The target was phosphorylated carbohydrates phosphatase from Eubacteriales.

Target sequence: MNTTHKLHIFDMDGTILDSMPMWSTIASDYLDSYDIPHDDDVNKLIEAYTLENAAKYFIELGLDKAIDDIIKDIYDFSFNKYKNEIPAKPDMAELLKKLHETGETIILLSASPVQCAVAAFKRLNILEYFDKLFSCQDFETDKTVPETFINVAASLGFKPEDAIVYEDALYSIRSAKAAGCKTVAIYDDFARNEWDEILKTADEIFITPDKHKNITKM

Starting binder: MTKEELKEKLKKLYKILYKKYPGIYNEKGRSTATPESDGNESSGDPDDMDEERLKRQIKIAERQIANM

Predicted complex (target, then binder):
């Protein structure tokens, strides 16, 4: 067993939090709240849009609001869901508690604003398990590049090989692996089409502690 | 070490680390990487930490300094 002190780097959406259902319907839910007609597939249509371009599209559909106000509305909408509704993924609170008890370092690295994580984690009583919370925005980078994981680990005094990355997205798992981190895949149904490739890429898979004990092995 | 000794130790470590990591720490001896959604800075202030959290944060800070 490796006895070196480890850094645990957790993603939020689709990993700790079952938030992908909210993101999958956010455009239609938002437009419906203003009674703006839209196609049934609006959420898929704008999936690849920037928030600014999504706002422009909503205006084209008849939403009578400024772009910056729409962007703020979407943030406020999602923040309210994190604060009040979004559940933890199965067994993630138990995993975090168990890792916290080892004394090893636990951090968040999310594409979402840290304020969303704080609101959700307070409600779920898991905030105290984290030593630091980071947003990719704070590093002016994203998880498509291995340097993001290298630099986060280094900023806390860790080599990549002593970091363990918990993720649900194939592109991020690839980047973490290319950085030299150990990778643990978390199943999320919204990534099901990539799951076969995730299985080939990740070092380990977390399902439930009672079925697979590979995450907490010492 | 007493809880008060741990608080003072961590503040000193954070002030050292601020020189290299001003995005994570500030000159007042606080961490800025654990902001509250309501703007409460106390989550990164050693004065607001319990003993267990102080010990964990000291361990992290000492690791960071050893790699400076």
């Amino acid at each position: 067993m490796n006895t070196t002190h480890k850094l645990h780097i957790f993603d939020m959406d689709g990993t700790i939090l079952d938030s992908m259902p909210m993101w999958s319907t956010i455009a239609s839910d938002y437009l419906d709240s203003y009674d703006i007609p839209h196609d049934d597939d609006v959420n898929k249509l704008i999936e690849a849009y920037t928030l600014e371009n999504a706002a422009k599209y909503f205006i084209e559909l008849g939403l009578d609001k400024a772009i910056d106000d729409i962007i703020k509305d979407i943030y406020d909408f999602s923040f309210n869901k994190y604060k009040n509704e979004i559940p933890a993924k199965p067994d993630m609170a138990e995993l975090l508690k168990k890792l916290h008890e080892t004394g090893e370092t636990i951090i968040l690295l999310s594409a979402s604003p840290v304020q969303c994580a704080v609101a959700a984690f307070k409600r779920l009583n898991i905030l105290e398990y984290f030593d630091k919370l980071f947003s990719c925005q704070d590093f002016e980078t994203d998880k498509t590049v291995p340097e993001t994981f290298i630099n986060v680990a280094a900023s806390l005094g860790f080599k990549p090989e002593d970091a363990i990355v918990y993720e649900d997205a194939l592109y991020s798992i690839r980047s973490a692996k290319a950085a030299g981190c150990k990778t643990v895949a978390i199943y999320d149904d919204f990534a099901r089409n990539e799951w076969d490739e995730i299985l080939k890429t990740a070092d380990e898979i977390f399902i439930t502690p009672d079925k697979h004990k590979n995450i907490t092995k010492m | 070490m007493t809880k008060e000794e741990l608080k003072e130790k961590l503040k000193k470590l954070y002030k050292i680390l601020y020189k290299k990591y001003p995005g994570i720490y500030n000159e007042k001896g606080r961490s800025t990487a654990t902001p509250e959604s309501d703007g409460n800075e106390s989550s990164g202030d050693p004065d607001d930490m319990d003993e267990e959290r102080l010990k964990r944060q000291i361990k992290i800070a000492e690791r960071q300094i050893a790699n400076m």

All structures and effects described here were predicted by computation, not measured by experiment.

## Mutant 1: Ser37 and Arg56

The starting binder was the first template, the design to beat. Its loop residue Ser37, which grazed target Val118, was changed to Glu, and Arg56 in its second helix to Met. Arg56 had hydrogen-bonded to the backbone of target His100 and Glu104, rested against His100 and formed a salt bridge with Asp131.

Together, these substitutions greatly worsened predicted binding. No reliable complex emerged, plausibly because methionine lacks arginine's charge and hydrogen-bond donors.

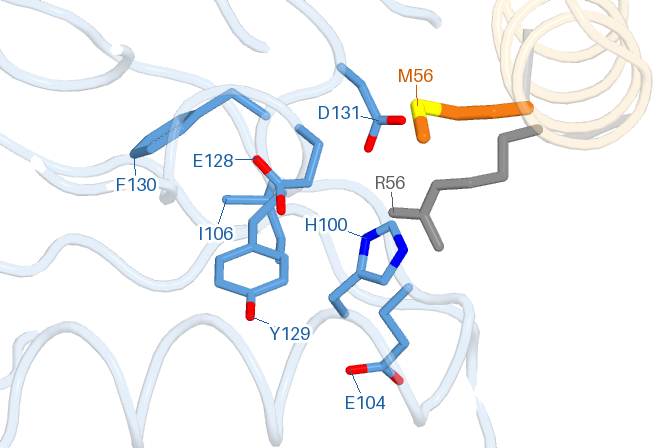
Arg56 to Met near target His100, Glu104 and Asp131, with the old side chain gray, the new one orange and target residues blue. The close-ups each come from a single predicted structure, whose polar contacts are dashed; the text follows the consensus of the predictions, so the two can differ.

## Mutant 2: Ala33 and Ser37

Binder Ala33 and Ser37 were both changed to Arg. Ala33, in the loop, had lain against target Phe134 and made a backbone-to-backbone hydrogen bond with strand residue Leu133.

Predicted engagement of the target waned sharply, and the binder's placement became uncertain. A long, charged side chain at position 33 may have prevented the two backbones from meeting.

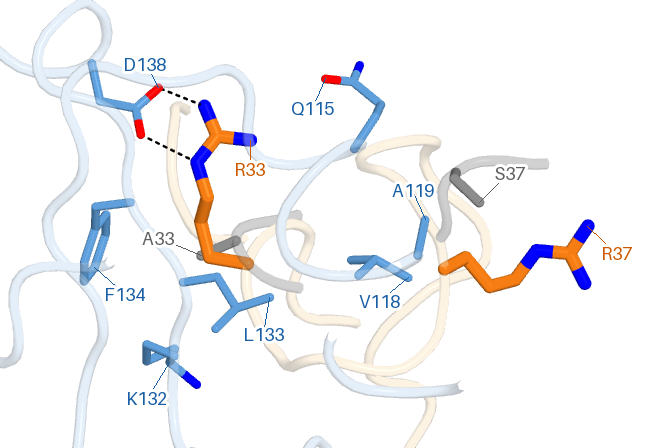
Ala33 to Arg and Ser37 to Arg, with target Val118, Leu133 and Phe134.

## Mutant 3: Ser37 and Gln64

Binder Ser37, at the fringe of the interface, was changed to Tyr, and Gln64 to Met. From the second helix, Gln64 had hydrogen-bonded to the backbone of target Ser155 and touched Leu156.

This mutant was predicted to bind worse and was dropped. Tyr37 still only brushed target Val118, while Met64 touched Ser155 and Leu156 without a hydrogen bond. Binder Arg56 and Arg63 also lost their bonds to the backbone of target His100 and Gly157, respectively. Nonpolar contact apparently did not repay these losses.

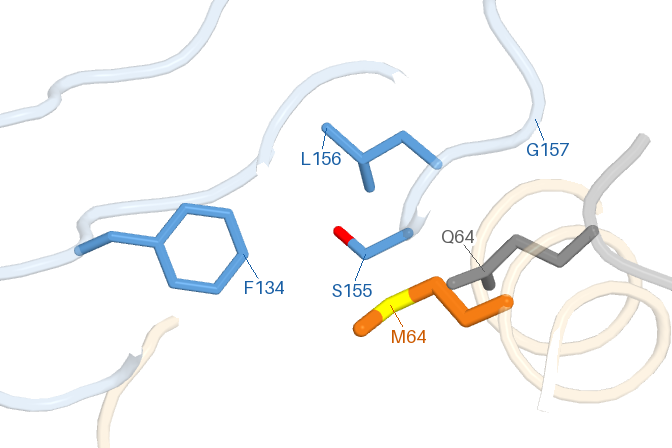
Gln64 to Met beside target Ser155 and Leu156.

## Mutant 4: Arg56 and Gln64

Binder Arg56 was changed to Lys and Gln64 to Ile. Both original residues had hydrogen-bonded to the target's backbone.

Predicted affinity was greatly reduced, and no dependable binding mode was found. Lysine kept the charge but lacked the broad guanidinium group that lets arginine reach several acceptors, while isoleucine's side chain offered no hydrogen bond. Either loss could have been responsible.

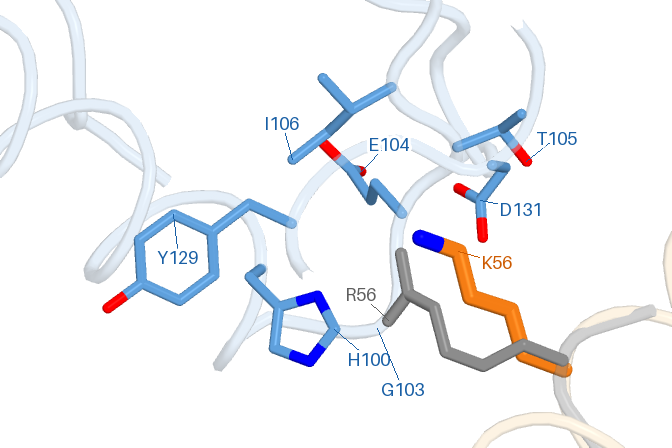
Arg56 to Lys near target His100, Glu104 and Asp131.

## Mutant 5: Glu52 and Arg56

In the binder's second helix, Glu52 was changed to Asn and Arg56 to Val. Both had hydrogen-bonded to target His100.

This pair made predicted binding much worse, leaving the complex ill-defined. Short, nonpolar valine presumably could not replace arginine's polar network, and it also suits helices poorly.

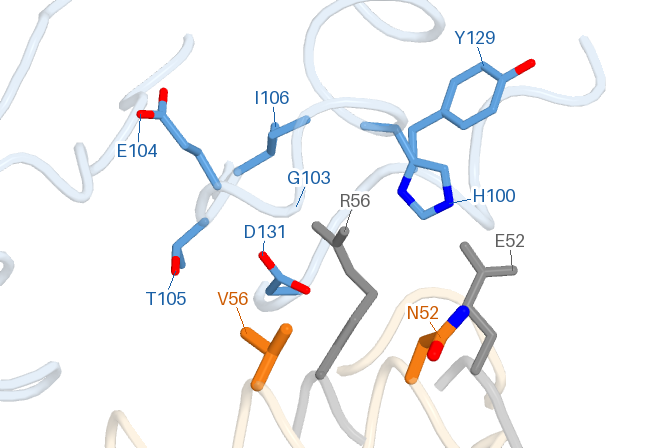
Glu52 to Asn and Arg56 to Val, with target His100, Glu104 and Asp131.

## Mutant 6: Asn40 and Ser42

In the binder's loop, Asn40 was changed to Asp and Ser42 to Asn. Neither original residue had touched the target consistently.

Predicted engagement intensified greatly, and this mutant became the template. The new residues made no steady target contact at this stage either, so contacts did not explain the gain. Aspartate and asparagine often stabilize turns, and one or both may have helped shape the loop.

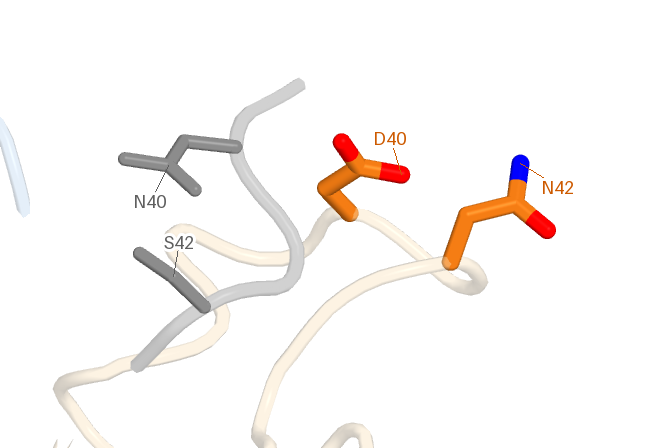
Asn40 to Asp and Ser42 to Asn, with no target residue near enough to be drawn.

## Mutant 7: Ala33 and Gln64

Binder Ala33, which lay against target Leu133 and Phe134, was changed to Leu. Gln64, the partner of target Ser155, was changed to Lys.

The mutant was discarded, as it was predicted to bind far worse. It could not be placed reliably on the target. Leucine may have crowded the backbone pairing, or lysine may have been a poor stand-in for glutamine's neutral amide.

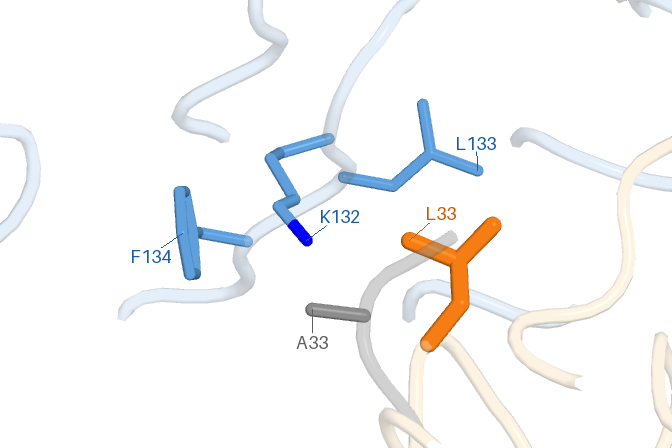
Ala33 to Leu beside target Lys132, Leu133 and Phe134.

## Mutant 8: Ile24 and Ile60

Binder Ile24, a loop residue resting on target Phe134, was changed to Arg. Ile60, which sat in the second helix against target Thr105 and Asp131, was changed to Glu.

Modelled affinity fell steeply, and no convincing complex formed. Both substitutions put charges where nonpolar side chains had fitted, and Glu60 may also have been repelled by target Asp131.

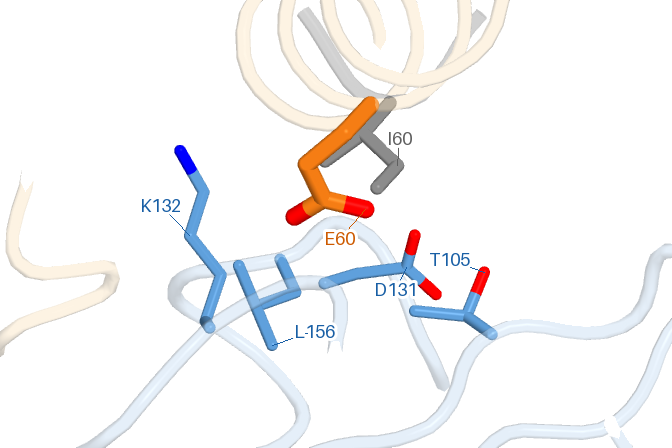
Ile60 to Glu near target Thr105 and Asp131.

## Mutant 9: Tyr14 and Gly23

Tyr14 in the binder's first helix was changed to Trp, and Gly23 in its loop to Gln. Tyr14 had grazed target Lys132, and Gly23 had made no lasting contact.

These substitutions greatly improved predicted binding and were carried forward in a new template. Trp14 and Gln23 only skimmed target Lys132 and Phe139, respectively, but other contacts shifted. Binder Tyr25 now lay against target Lys132, and Thr34 hydrogen-bonded to it. Binder Pro35 traded target Phe130 for Leu133, while binder Arg53 lost its bonds to target Phe130 and Asp131. The benefit was probably indirect, with the larger ring or the loss of flexible glycine settling the loop against the target's strand.

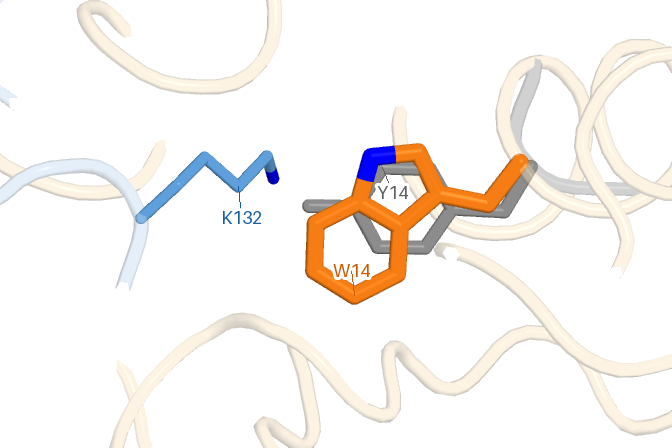
Tyr14 to Trp near target Lys132.

## Mutant 10: Arg53 and Arg56

Binder Arg53, now only brushing target Phe130, was changed to Leu. Arg56, still bonded to target His100, Glu104 and Asp131, was changed to Lys.

Computed engagement weakened drastically, and no clear binding mode remained. Since Arg53 had made so little contact, the likelier cause was that charge alone could not replace Arg56.

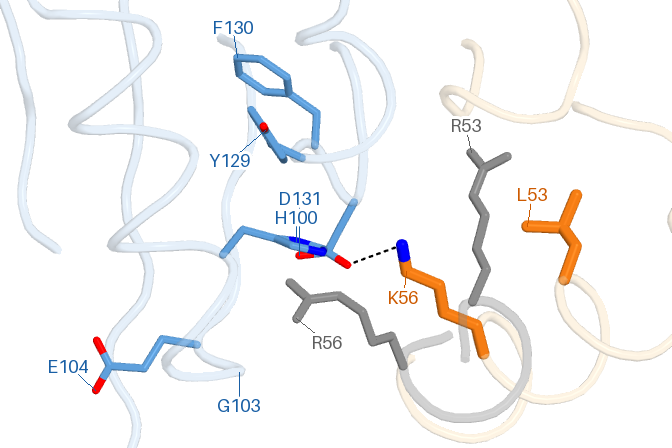
Arg53 to Leu and Arg56 to Lys, with target His100, Phe130 and Asp131.

## Mutant 11: Arg63 and Gln64

Binder Arg63 was changed to Ser and Gln64 to Arg. Arg63 had stretched along target Leu156, Gly157 and Phe158 and hydrogen-bonded to the Gly157 backbone, beside Gln64's bond to Ser155.

Predicted to bind much worse, this mutant was set aside. Its position on the target was unresolved. Serine was probably too short to cover that surface, and an arginine one position along evidently did not compensate.

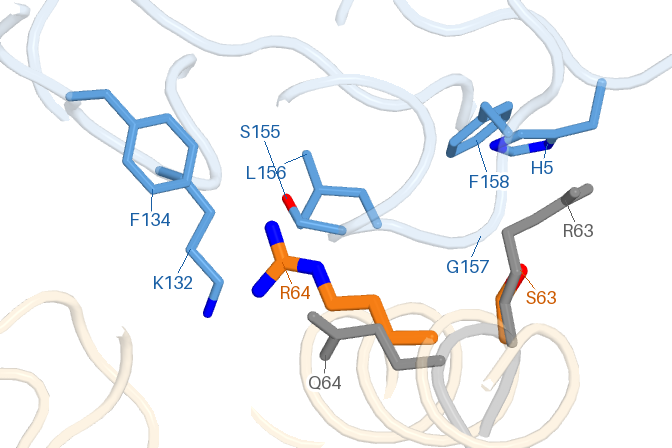
Arg63 to Ser and Gln64 to Arg, with target Ser155 through Phe158.

## Mutant 12: Gln57 and Gln64

Binder Gln57 was changed to Leu and Gln64 to Asn. Gln57 had hydrogen-bonded to target Lys132 and the Asp131 backbone, and Gln64 to the Ser155 backbone.

Expected affinity was sharply reduced, with no trustworthy complex. Leucine removed one amide, and asparagine, a carbon shorter than glutamine, may have held the other out of reach.

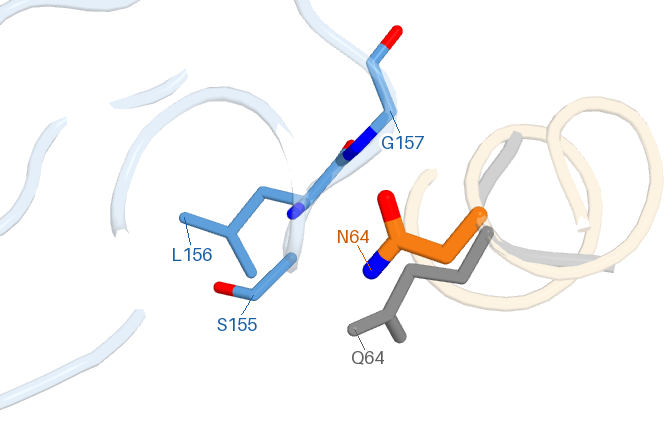
Gln64 to Asn near target Ser155 and Leu156.

## Mutant 13: Ser31 and Arg56

Binder Ser31 and Arg56 were both changed to Ala. Ser31, in the loop, had made only glancing contact with target Lys132, whereas Arg56 had linked three target residues.

The pair severely worsened predicted binding, and the binder found no definite position. Removal of the arginine's polar network was the more plausible cause.

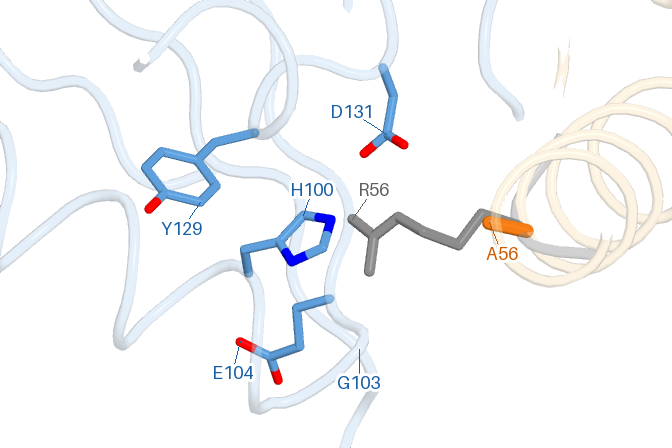
Arg56 to Ala near target His100, Glu104 and Asp131.

## Mutant 14: Ile60 and Gln64

Binder Ile60, seated against target Thr105 and Asp131, was changed to Leu. Gln64, next to target Ser155 and Leu156, was changed to Asn.

Modelled engagement declined steeply, and the complex was uncertain. Both substitutions preserved chemical character, suggesting that branching at position 60, length at position 64, or both mattered.

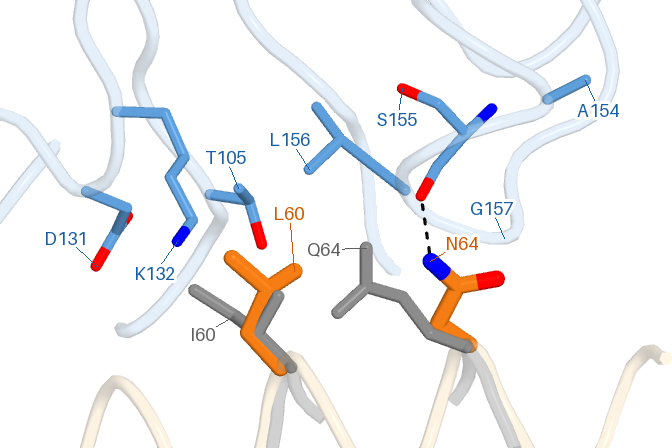
Ile60 to Leu and Gln64 to Asn, with target Thr105, Asp131, Ser155 and Leu156.

## Mutant 15: Ala33 and Arg56

Binder Ala33, paired with the backbone of target Leu133, was changed to Met. Arg56, the salt-bridge partner of target Asp131, was changed to Gln.

This mutant was predicted to bind far worse and was not kept. No credible complex emerged. Methionine may have been too bulky, and glutamine, although a hydrogen-bond donor, lacked arginine's reach and charge.

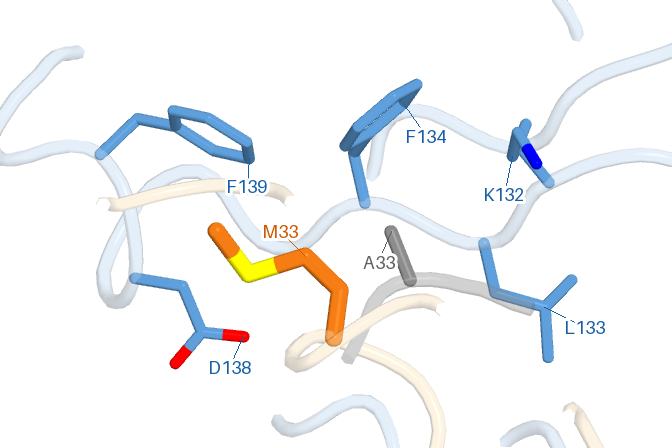
Ala33 to Met beside target Leu133 and Phe134.

## The final design

The best design was mutant 9, which carried Tyr14 to Trp, Gly23 to Gln, Asn40 to Asp and Ser42 to Asn. It was predicted to bind far better than the starting binder, with a well-defined interface.

Final binder: MTKEELKEKLKKLWKILYKKYPQIYNEKGRSTATPESDGDENSGDPDDMDEERLKRQIKIAERQIANM

In this model, binder Asp40 formed a salt bridge with target Lys122. Binder Asn42 touched target Val114 and Leu133 and hydrogen-bonded to the Leu133 backbone. These contacts had not been steady when the two residues were introduced.

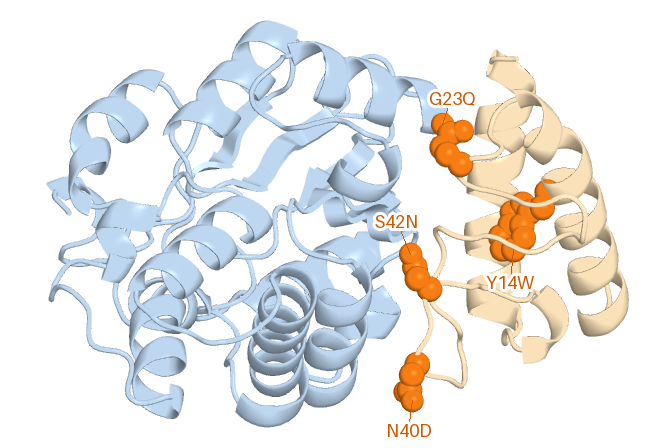
The final complex, with the target pale blue, the binder pale orange and the substituted side chains as orange spheres.

## What the target favored

On the binder's second helix, the predictions favored long polar side chains that reached the target's backbone: Arg56 at target His100 and Glu104, with its salt bridge to Asp131; Gln57 at Asp131; Arg63 at Gly157; and Gln64 at Ser155. Among them, binder Ile60 supplied a branched, nonpolar contact with target Thr105.

In the binder's loop, they favored a small residue at position 33 and hydrophobic side chains at 24, 25 and 35 against target Lys132 to Phe134, with Thr34 bonding to Lys132. Both gains came from residues that had made little or no contact, giving Asp40 with Asn42 and Trp14 with Gln23.

The predictions argued against bulk at binder position 33, charges at 24 and 60, and even conservative replacements at 56, 60 and 64. Because every substitution was tested with a partner, these preferences remained inferences, best supported for Arg56 and Gln64.